User: What chemical problem does region 4 of Actinomyces sigma-70 pose for a binder?

Expert: The site mixes aromatic and aliphatic side chains with charged groups, across helices and loops. A binder must cover greasy surface while leaving polar groups a partner or access to water. Every structure and binding effect here is a computational judgment of a modelled interface, not a measurement.

User: The target sequence is: MTAATTSSASPRAGTVRVPDVSARTGSDAAEVLNHLNTLAARQQQLQDQLSTLRDERDDLILRGLASGLSSSELAEKAQLTGARVRAIADAAADSSARERVSQAMTKLIEHEPAICTTYGALAEAVGIGSAKGVASSLATNPAVPARAGARVLLLRWANPALGGYIIPSEEPSWQTQGDDTASRLECLQAEHLVVQVTSPNGPVWLVPFDRVVADAEALGSIIS

The starting minibinder, our first baseline, is: MTEEEYKEEQRQADLAAMERLVAFAKRDPSYKGRVAVALIDFNEMSDHITEEDFERLIRALRS

The predicted pose of the binder on its target:
């Protein structure tokens, strides 16, 4: 009769037993580290492959939309939601719009003599669907300095009786610190784009009409 | 859609855009000045943003 001694005397219930790995040789620790390195490398490779597939998928979605396929059909084939397909299209349009705004503002700044434009003219000239989209791009694009953005005026500031665009002179108490902390008016003053004129409510600063290109076609010629 | 539904939809779209701008400035505070100017210009372009909406967003930008 062989000795039939049960090997376990450990009292336990409902716990996961972790083997005592420390009882092994030092080569087990090195083996664990080597396996972790291998898994990390495989994980990185898979992440790179997924990024590539995502880029290819998004390109095909954009090409499909350009070819007249519906967003719902593309969503079904790509196993995405319709909202995700729209987000992909919107992101591509936003990136292209930011580049067009940056290039337009560079040309505007380089133009001699110095000139201003309006949100509406700029949006039309660069092919952005709204003045608000231009405002967002100007606010967040690091390639567009504050002095360039200051040259973009609101149409409602136009005052035909005074012959220009009245620039608000109020210094907002909420402006923060940073390299681009100058107000719109301060930027325009430094570039000699404003004049001070008398109004019924006292002196105001304005950009004269002959320093503003408010026509999108004329602006397009300047920034092309 | 009714006129009331359209106006509310436009208001929510404008607020969402302005909230995204505030979030951008919170991630990079060097942009707070530019974002503040953009919020003012948004408010002036929009017929749908109330004074309460604008004050809330300005408070959020400052925090």
């Amino acid at each position: 009769m062989t000795a039939a001694t049960t090997s376990s005397a450990s009292p336990r219930a409902g716990t996961v037993r972790v083997p005592d790995v420390s009882a092994r040789t030092g080569s087990d620790a090195a083996e664990v580290l080597n396996h972790l390195n291998t898994l990390a490398a495989r994980q990185q490779q898979l992440q790179d492959q997924l990024s590539t597939l995502r880029d290819e998928r998004d390109d095909l979605i954009l090409r499909g939309l350009a070819s007249g396929l519906s967003s719902s059909e593309l969503a079904e084939k790509a196993q995405l939601t319709g909202a995700r397909v729209r987000a992909i299209a919107d992101a591509a349009a936003d990136s292209s719009a930011r580049e067009r705004v940056s290039q337009a503002m560079t040309k505007l700044i380089e133009h001699e003599p110095a000139i201003c434009t309006t949100y509406g003219a700029l949006a039309e000239a660069v092919g952005i669907g709204s003045a608000k989209g231009v405002a967002s791009s100007l606010a967040t694009n690091p390639a567009v300095p504050a002095r360039a953005g200051a040259r973009v005026l609101l149409l409602r500031w136009a005052n035909p009786a005074l012959g220009g665009y009245i620039i608000p002179s109020e210094e907002p108490s909420w402006q923060t610190q940073g390299d681009d902390t100058a107000s719109r008016l301060e930027c325009l003053q430094a570039e000699h784009l404003v004049v001070q004129v008398t109004s019924p409510n006292g002196p105001v600063w304005l950009v004269p009409f002959d320093r503003v290109v408010a026509d999108a076609e004329a602006l397009g010629s300047i920034i092309s | 859609m009714t006129e009331e539904e359209y106006k509310e939809e436009q208001r929510q779209a404008d607020l969402a855009a302005m909230e995204r701008l505030v979030a951008f400035a919170k991630r990079d505070p060097s942009y707070k000045g530019r974002v503040a100017v953009a919020l003012i210009d948004f408010n002036e372009m929009s017929d749908h943003i109330t004074e309460e909406d604008f004050e809330r967003l300005i408070r959020a930008l400052r925090s």

What happens with A to Y at position 36 and M to Y at 45, both in binder helix 2?

Expert: Predicted binding is much weaker. Binder A36 lies against target W174, and M45 against target Y119, A131 and K132. Rigid rings may crowd these spots, but the candidate has no reliable placement to show it.

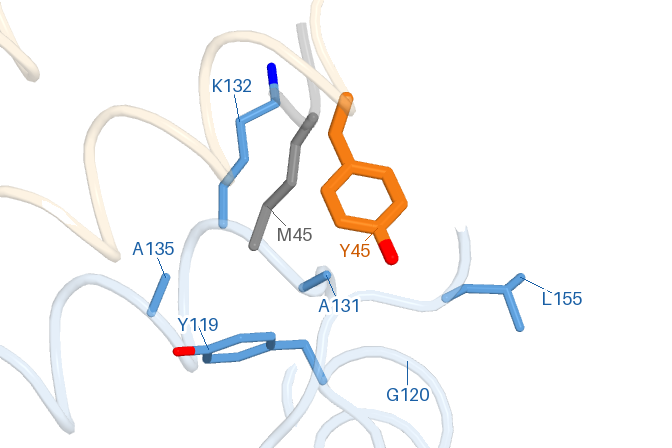
M to Y at 45 near target Y119, A131 and K132, with the old side chain gray, the new orange and target residues blue. Only one of the repeated predictions is pictured each time, with dashes for its possible hydrogen bonds; the text goes by what most predictions agree on, which may be fewer bonds.

User: And D to W at 14 with L to S at 21, in helix 1?

Expert: A large predicted loss. The swaps remove the acid paired with target K132 and the leucine resting on target S136. Either could matter, and the new arrangement is uncertain.

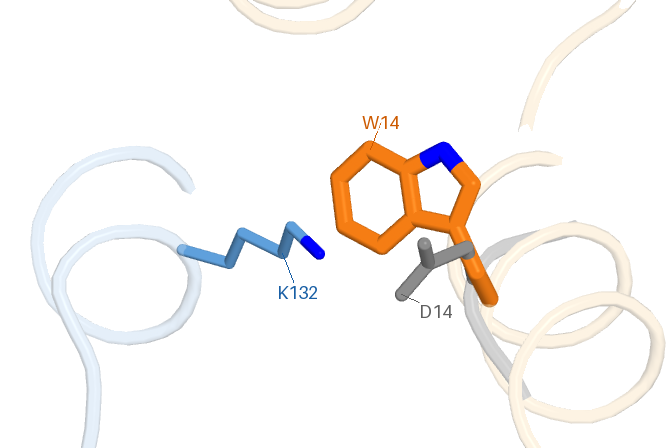
D to W at 14, overlaid on the baseline pose, beside target K132.

User: Y to S at 31 and R to Y at 34, in helix 2?

Expert: This scores far below the baseline, without a dependable pose. Binder Y31 covers target T140 and P142, while R34 hydrogen-bonds to the backbone of target L138, N141 and V144. Serine offers little cover, and tyrosine lacks arginine's fan of donors.

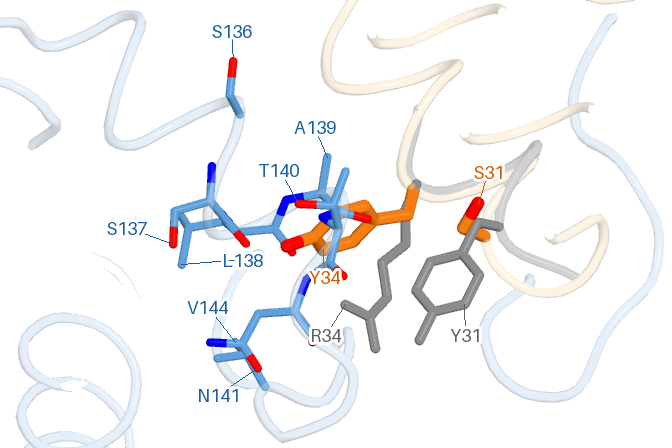
The swaps at 31 and 34, overlaid on the baseline pose, near target L138, T140 and N141.

User: R to E at 34 with E to D at 44, also in helix 2?

Expert: Predicted binding is far weaker, and the placement unresolved. Glutamate cannot donate to backbone carbonyls as arginine does. Aspartate may also fall short where binder E44 touches target L154 and hydrogen-bonds with R156 and W157.

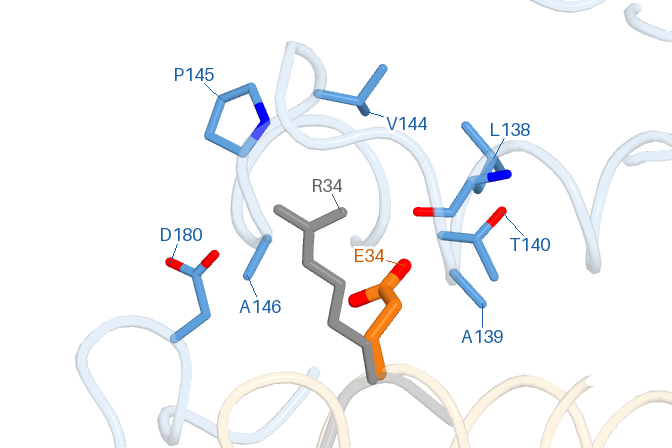
R to E at 34, overlaid on the baseline pose, near target L138, A139 and V144.

User: F to Y at 24 and F to I at 42?

Expert: The pair is greatly inferior by the score. Binder F24, in helix 1, meets target T140; F42, in helix 2, meets K132. An added hydroxyl or a lost flat ring could be responsible, but the geometry is too uncertain to say.

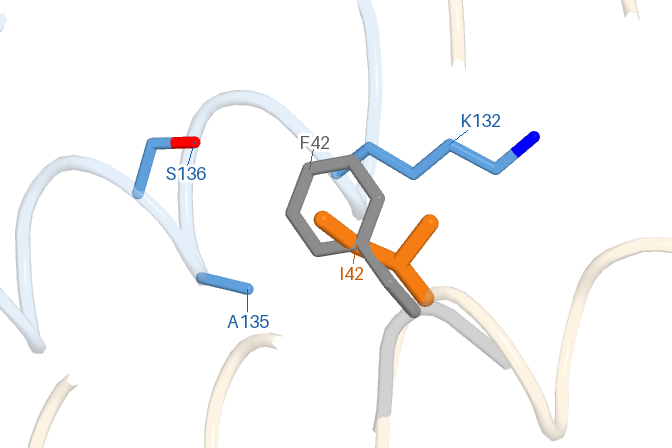
F to I at 42, overlaid on the baseline pose, near target K132 and S136.

User: G to N at 33 and F to W at 42, in helix 2?

Expert: A predicted gain, making this the baseline. Binder W42 keeps the contact with target K132, and its broader ring may suit lysine's hydrocarbon stem. N33, like the glycine, only grazes the target around T176. Binder D14 stops lying against K132 but keeps their salt bridge. Neither swap can take sole credit.

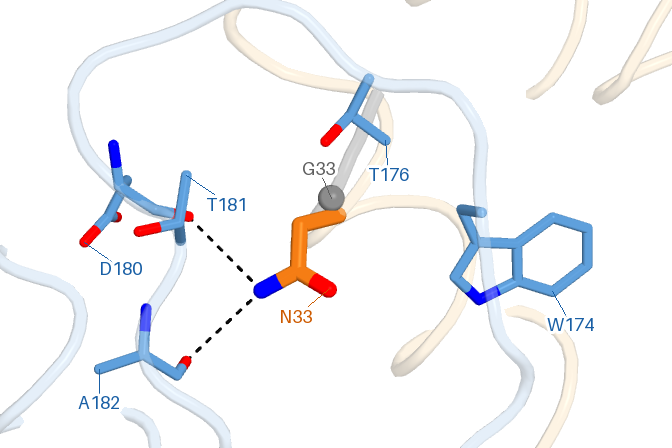
G to N at 33 near target W174, T176 and T181.

User: A to L at 38 and E to N at 44, in that same helix?

Expert: It scores far lower, with no trustworthy pose. Binder A38 just brushes target A135 and A139, so leucine may lack room. Asparagine shortens and neutralizes the side chain that reaches target L154 and W157.

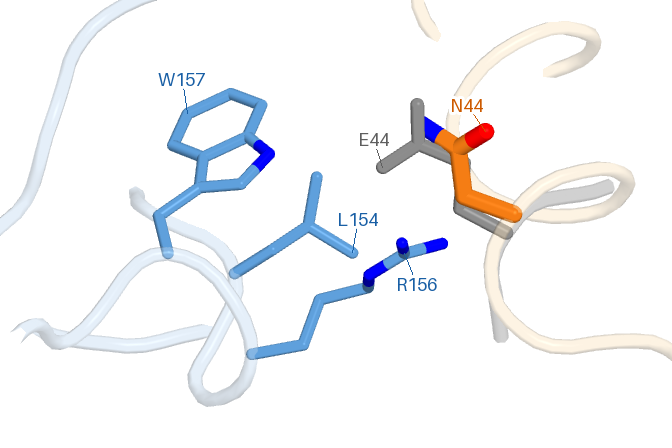
E to N at 44, overlaid on the baseline pose, near target L154, R156 and W157.

User: Y to H at 31 with D to Q at 41, again in helix 2?

Expert: Predicted binding is weaker. Binder H31 still covers target T140 and P142 and adds a hydrogen bond to A139's backbone. Q41 stays against target Y119 and L154 but loses aspartate's hydrogen bond to Y119 and salt bridge to R184. Binder M45 also leaves Y119. New contacts from binder N33 and W42 apparently do not compensate.

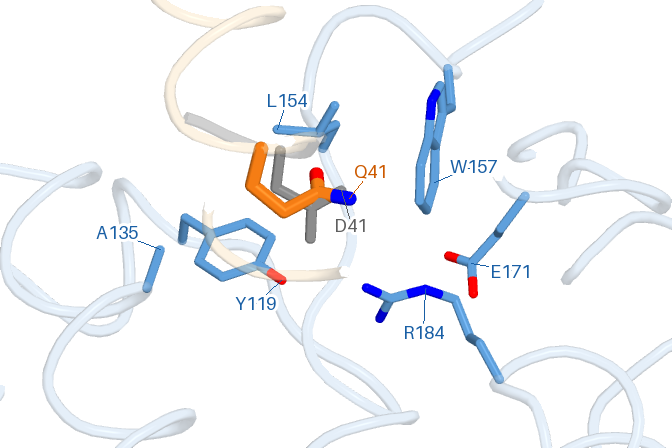
D to Q at 41 near target Y119, L154 and R184.

User: A to E at 36 and L to F at 61?

Expert: This scores above the baseline and replaces it. Binder position 36 trades target W174 for P172, which N33 and V37 now also touch, while R34 picks up W174. Binder I40 leaves P172 and I58 leaves W174. The rearranged fit on this loop may help. F61, in helix 3, has no consistent target contact, so its share is unclear.

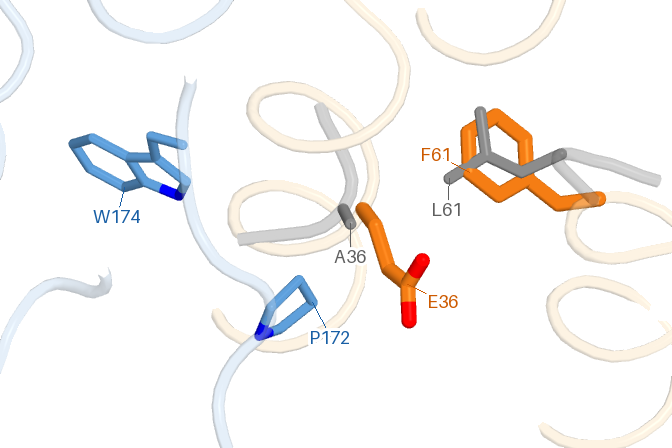
The swaps at 36 and 61, with target P172 and W174.

User: N back to G at 33, with D to M at 41?

Expert: Predicted binding is stronger, and both swaps carry forward. Binder M41 gives up the bonds to target Y119 and R184, but rests against Y119, L154 and W157 and removes a negative charge near target E171. Glutamine was neutral too, so methionine's greasiness may be the difference, though the accompanying swaps differ. G33 loses asparagine's hold on target P172 and S173, while binder W42 gains hydrogen bonds to S136 and K132's backbone.

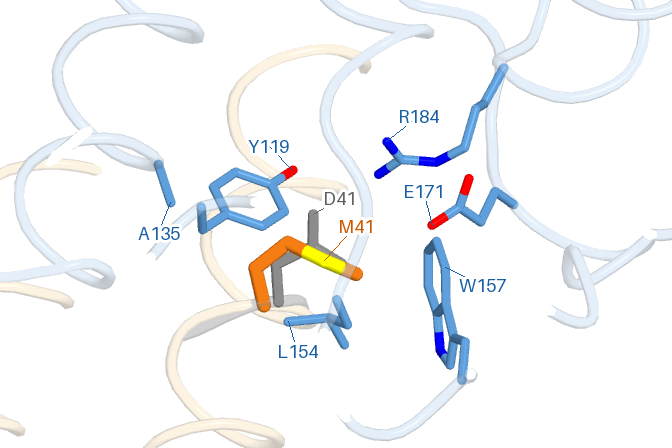
D to M at 41 among target Y119, L154, W157 and E171.

User: D to W at 14 with M to I at 45?

Expert: A steep predicted loss. Binder W14 touches target K132 but cannot form the salt bridge. Shorter, branched I45 keeps target A131 and L154 while losing Y119 and K132. A new salt bridge from binder R34 to target D180 seems insufficient to offset this.

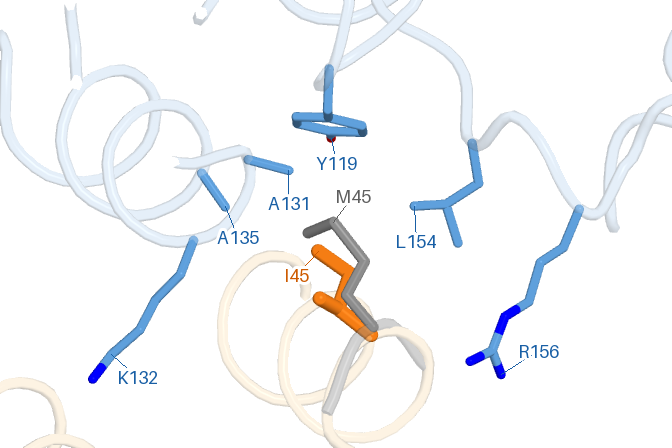
M to I at 45 near target Y119, A131, K132 and L154.

User: S to D at 30 and R to Q at 34, in helix 2?

Expert: The candidate is far inferior by the score. Binder Q34 still touches target A139, W174 and Q175, but arginine's hydrogen bonds to the target backbone vanish. Position 30 only skims the target either way, making those bonds the likelier cause.

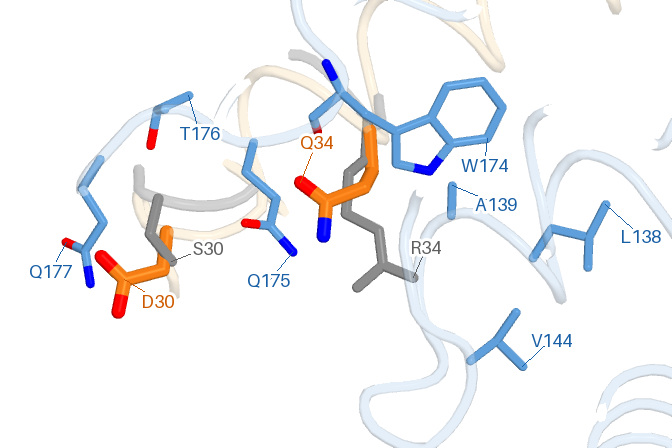
The swaps at 30 and 34 near target L138, A139, V144 and Q177.

User: L to A at 21 and E to K at 44?

Expert: Predicted binding is much weaker. Binder A21 scarcely reaches target S136. K44 keeps the L154 contact and backbone hydrogen bond to target R156, but replaces the R156 salt bridge with a like charge. The binder shifts, and its D14 separates from target K132.

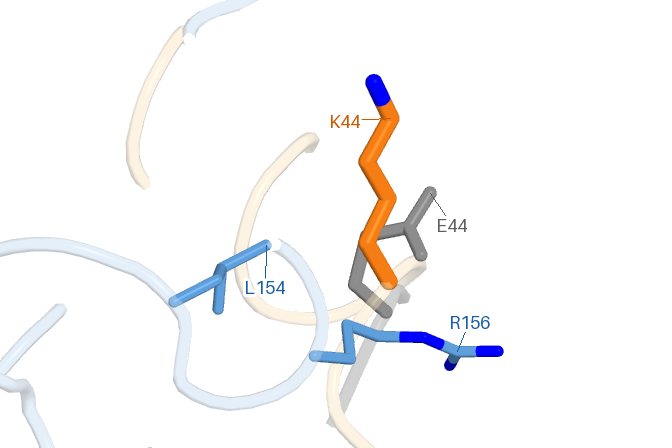
E to K at 44 beside target L154 and R156.

User: D to E at 14 and A to F at 38?

Expert: That brings a large predicted loss. Binder E14 keeps its charge yet loses the bridge to target K132. F38 presses against target A135 and A139, while binder W42's hydrogen bonds and E44's salt bridge disappear. The ring may be wedging the surfaces apart.

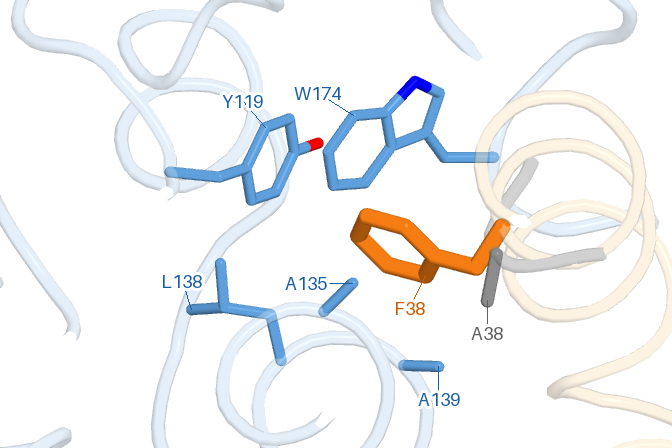
A to F at 38 near target A135, L138 and A139.

User: R to V at 34 with M to I at 45?

Expert: It scores far below the baseline, with no credible placement. Valine's side chain cannot hydrogen-bond to the target backbone, and isoleucine probably again lacks methionine's reach toward target Y119 and K132.

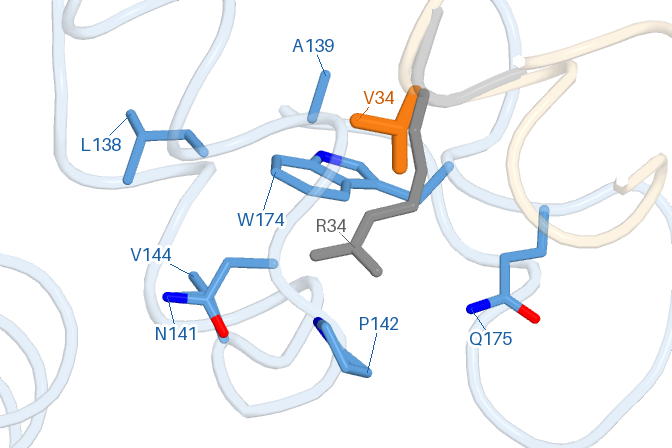
R to V at 34, overlaid on the baseline pose, near target L138, N141 and V144.

User: Which design comes out best, and what does this target want?

Expert: The best carries E36, M41, W42 and F61, and scores far above the start with a confidently predicted interface: MTEEEYKEEQRQADLAAMERLVAFAKRDPSYKGRVEVALIMWNEMSDHITEEDFERLIRAFRS

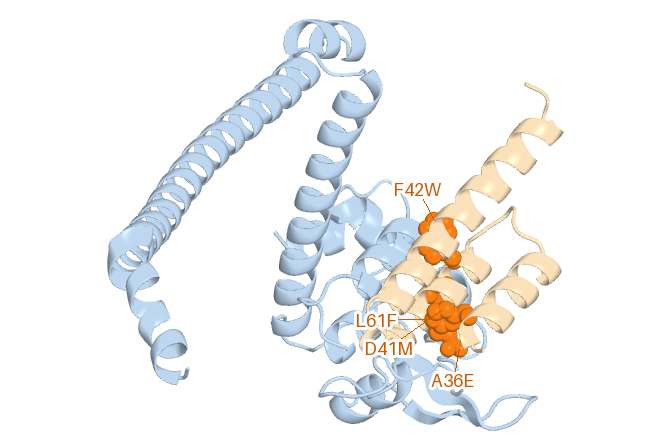
The final complex, target pale blue and binder pale orange, with changed side chains as orange spheres.

Expert: The swaps came in pairs, so individual preferences are inferences. The predictions favor a binder led by helix 2, with arginine at 34 bonding to the backbone of target L138, A139, N141 and V144. They favor flexible, greasy methionines at 41 and 45 over target Y119 and L154, tryptophan at 42 against K132 and S136, and E36 and V37 beside P172.

Binder D14 and E44 supply acids of suitable length for target K132 and R156, while L21, F24 and Y31 cover target S136 and T140. The predictions argue against replacing R34, bulk at 38, a branched or aromatic residue at 45, a small one at 21, and changing the charge or length of either acid.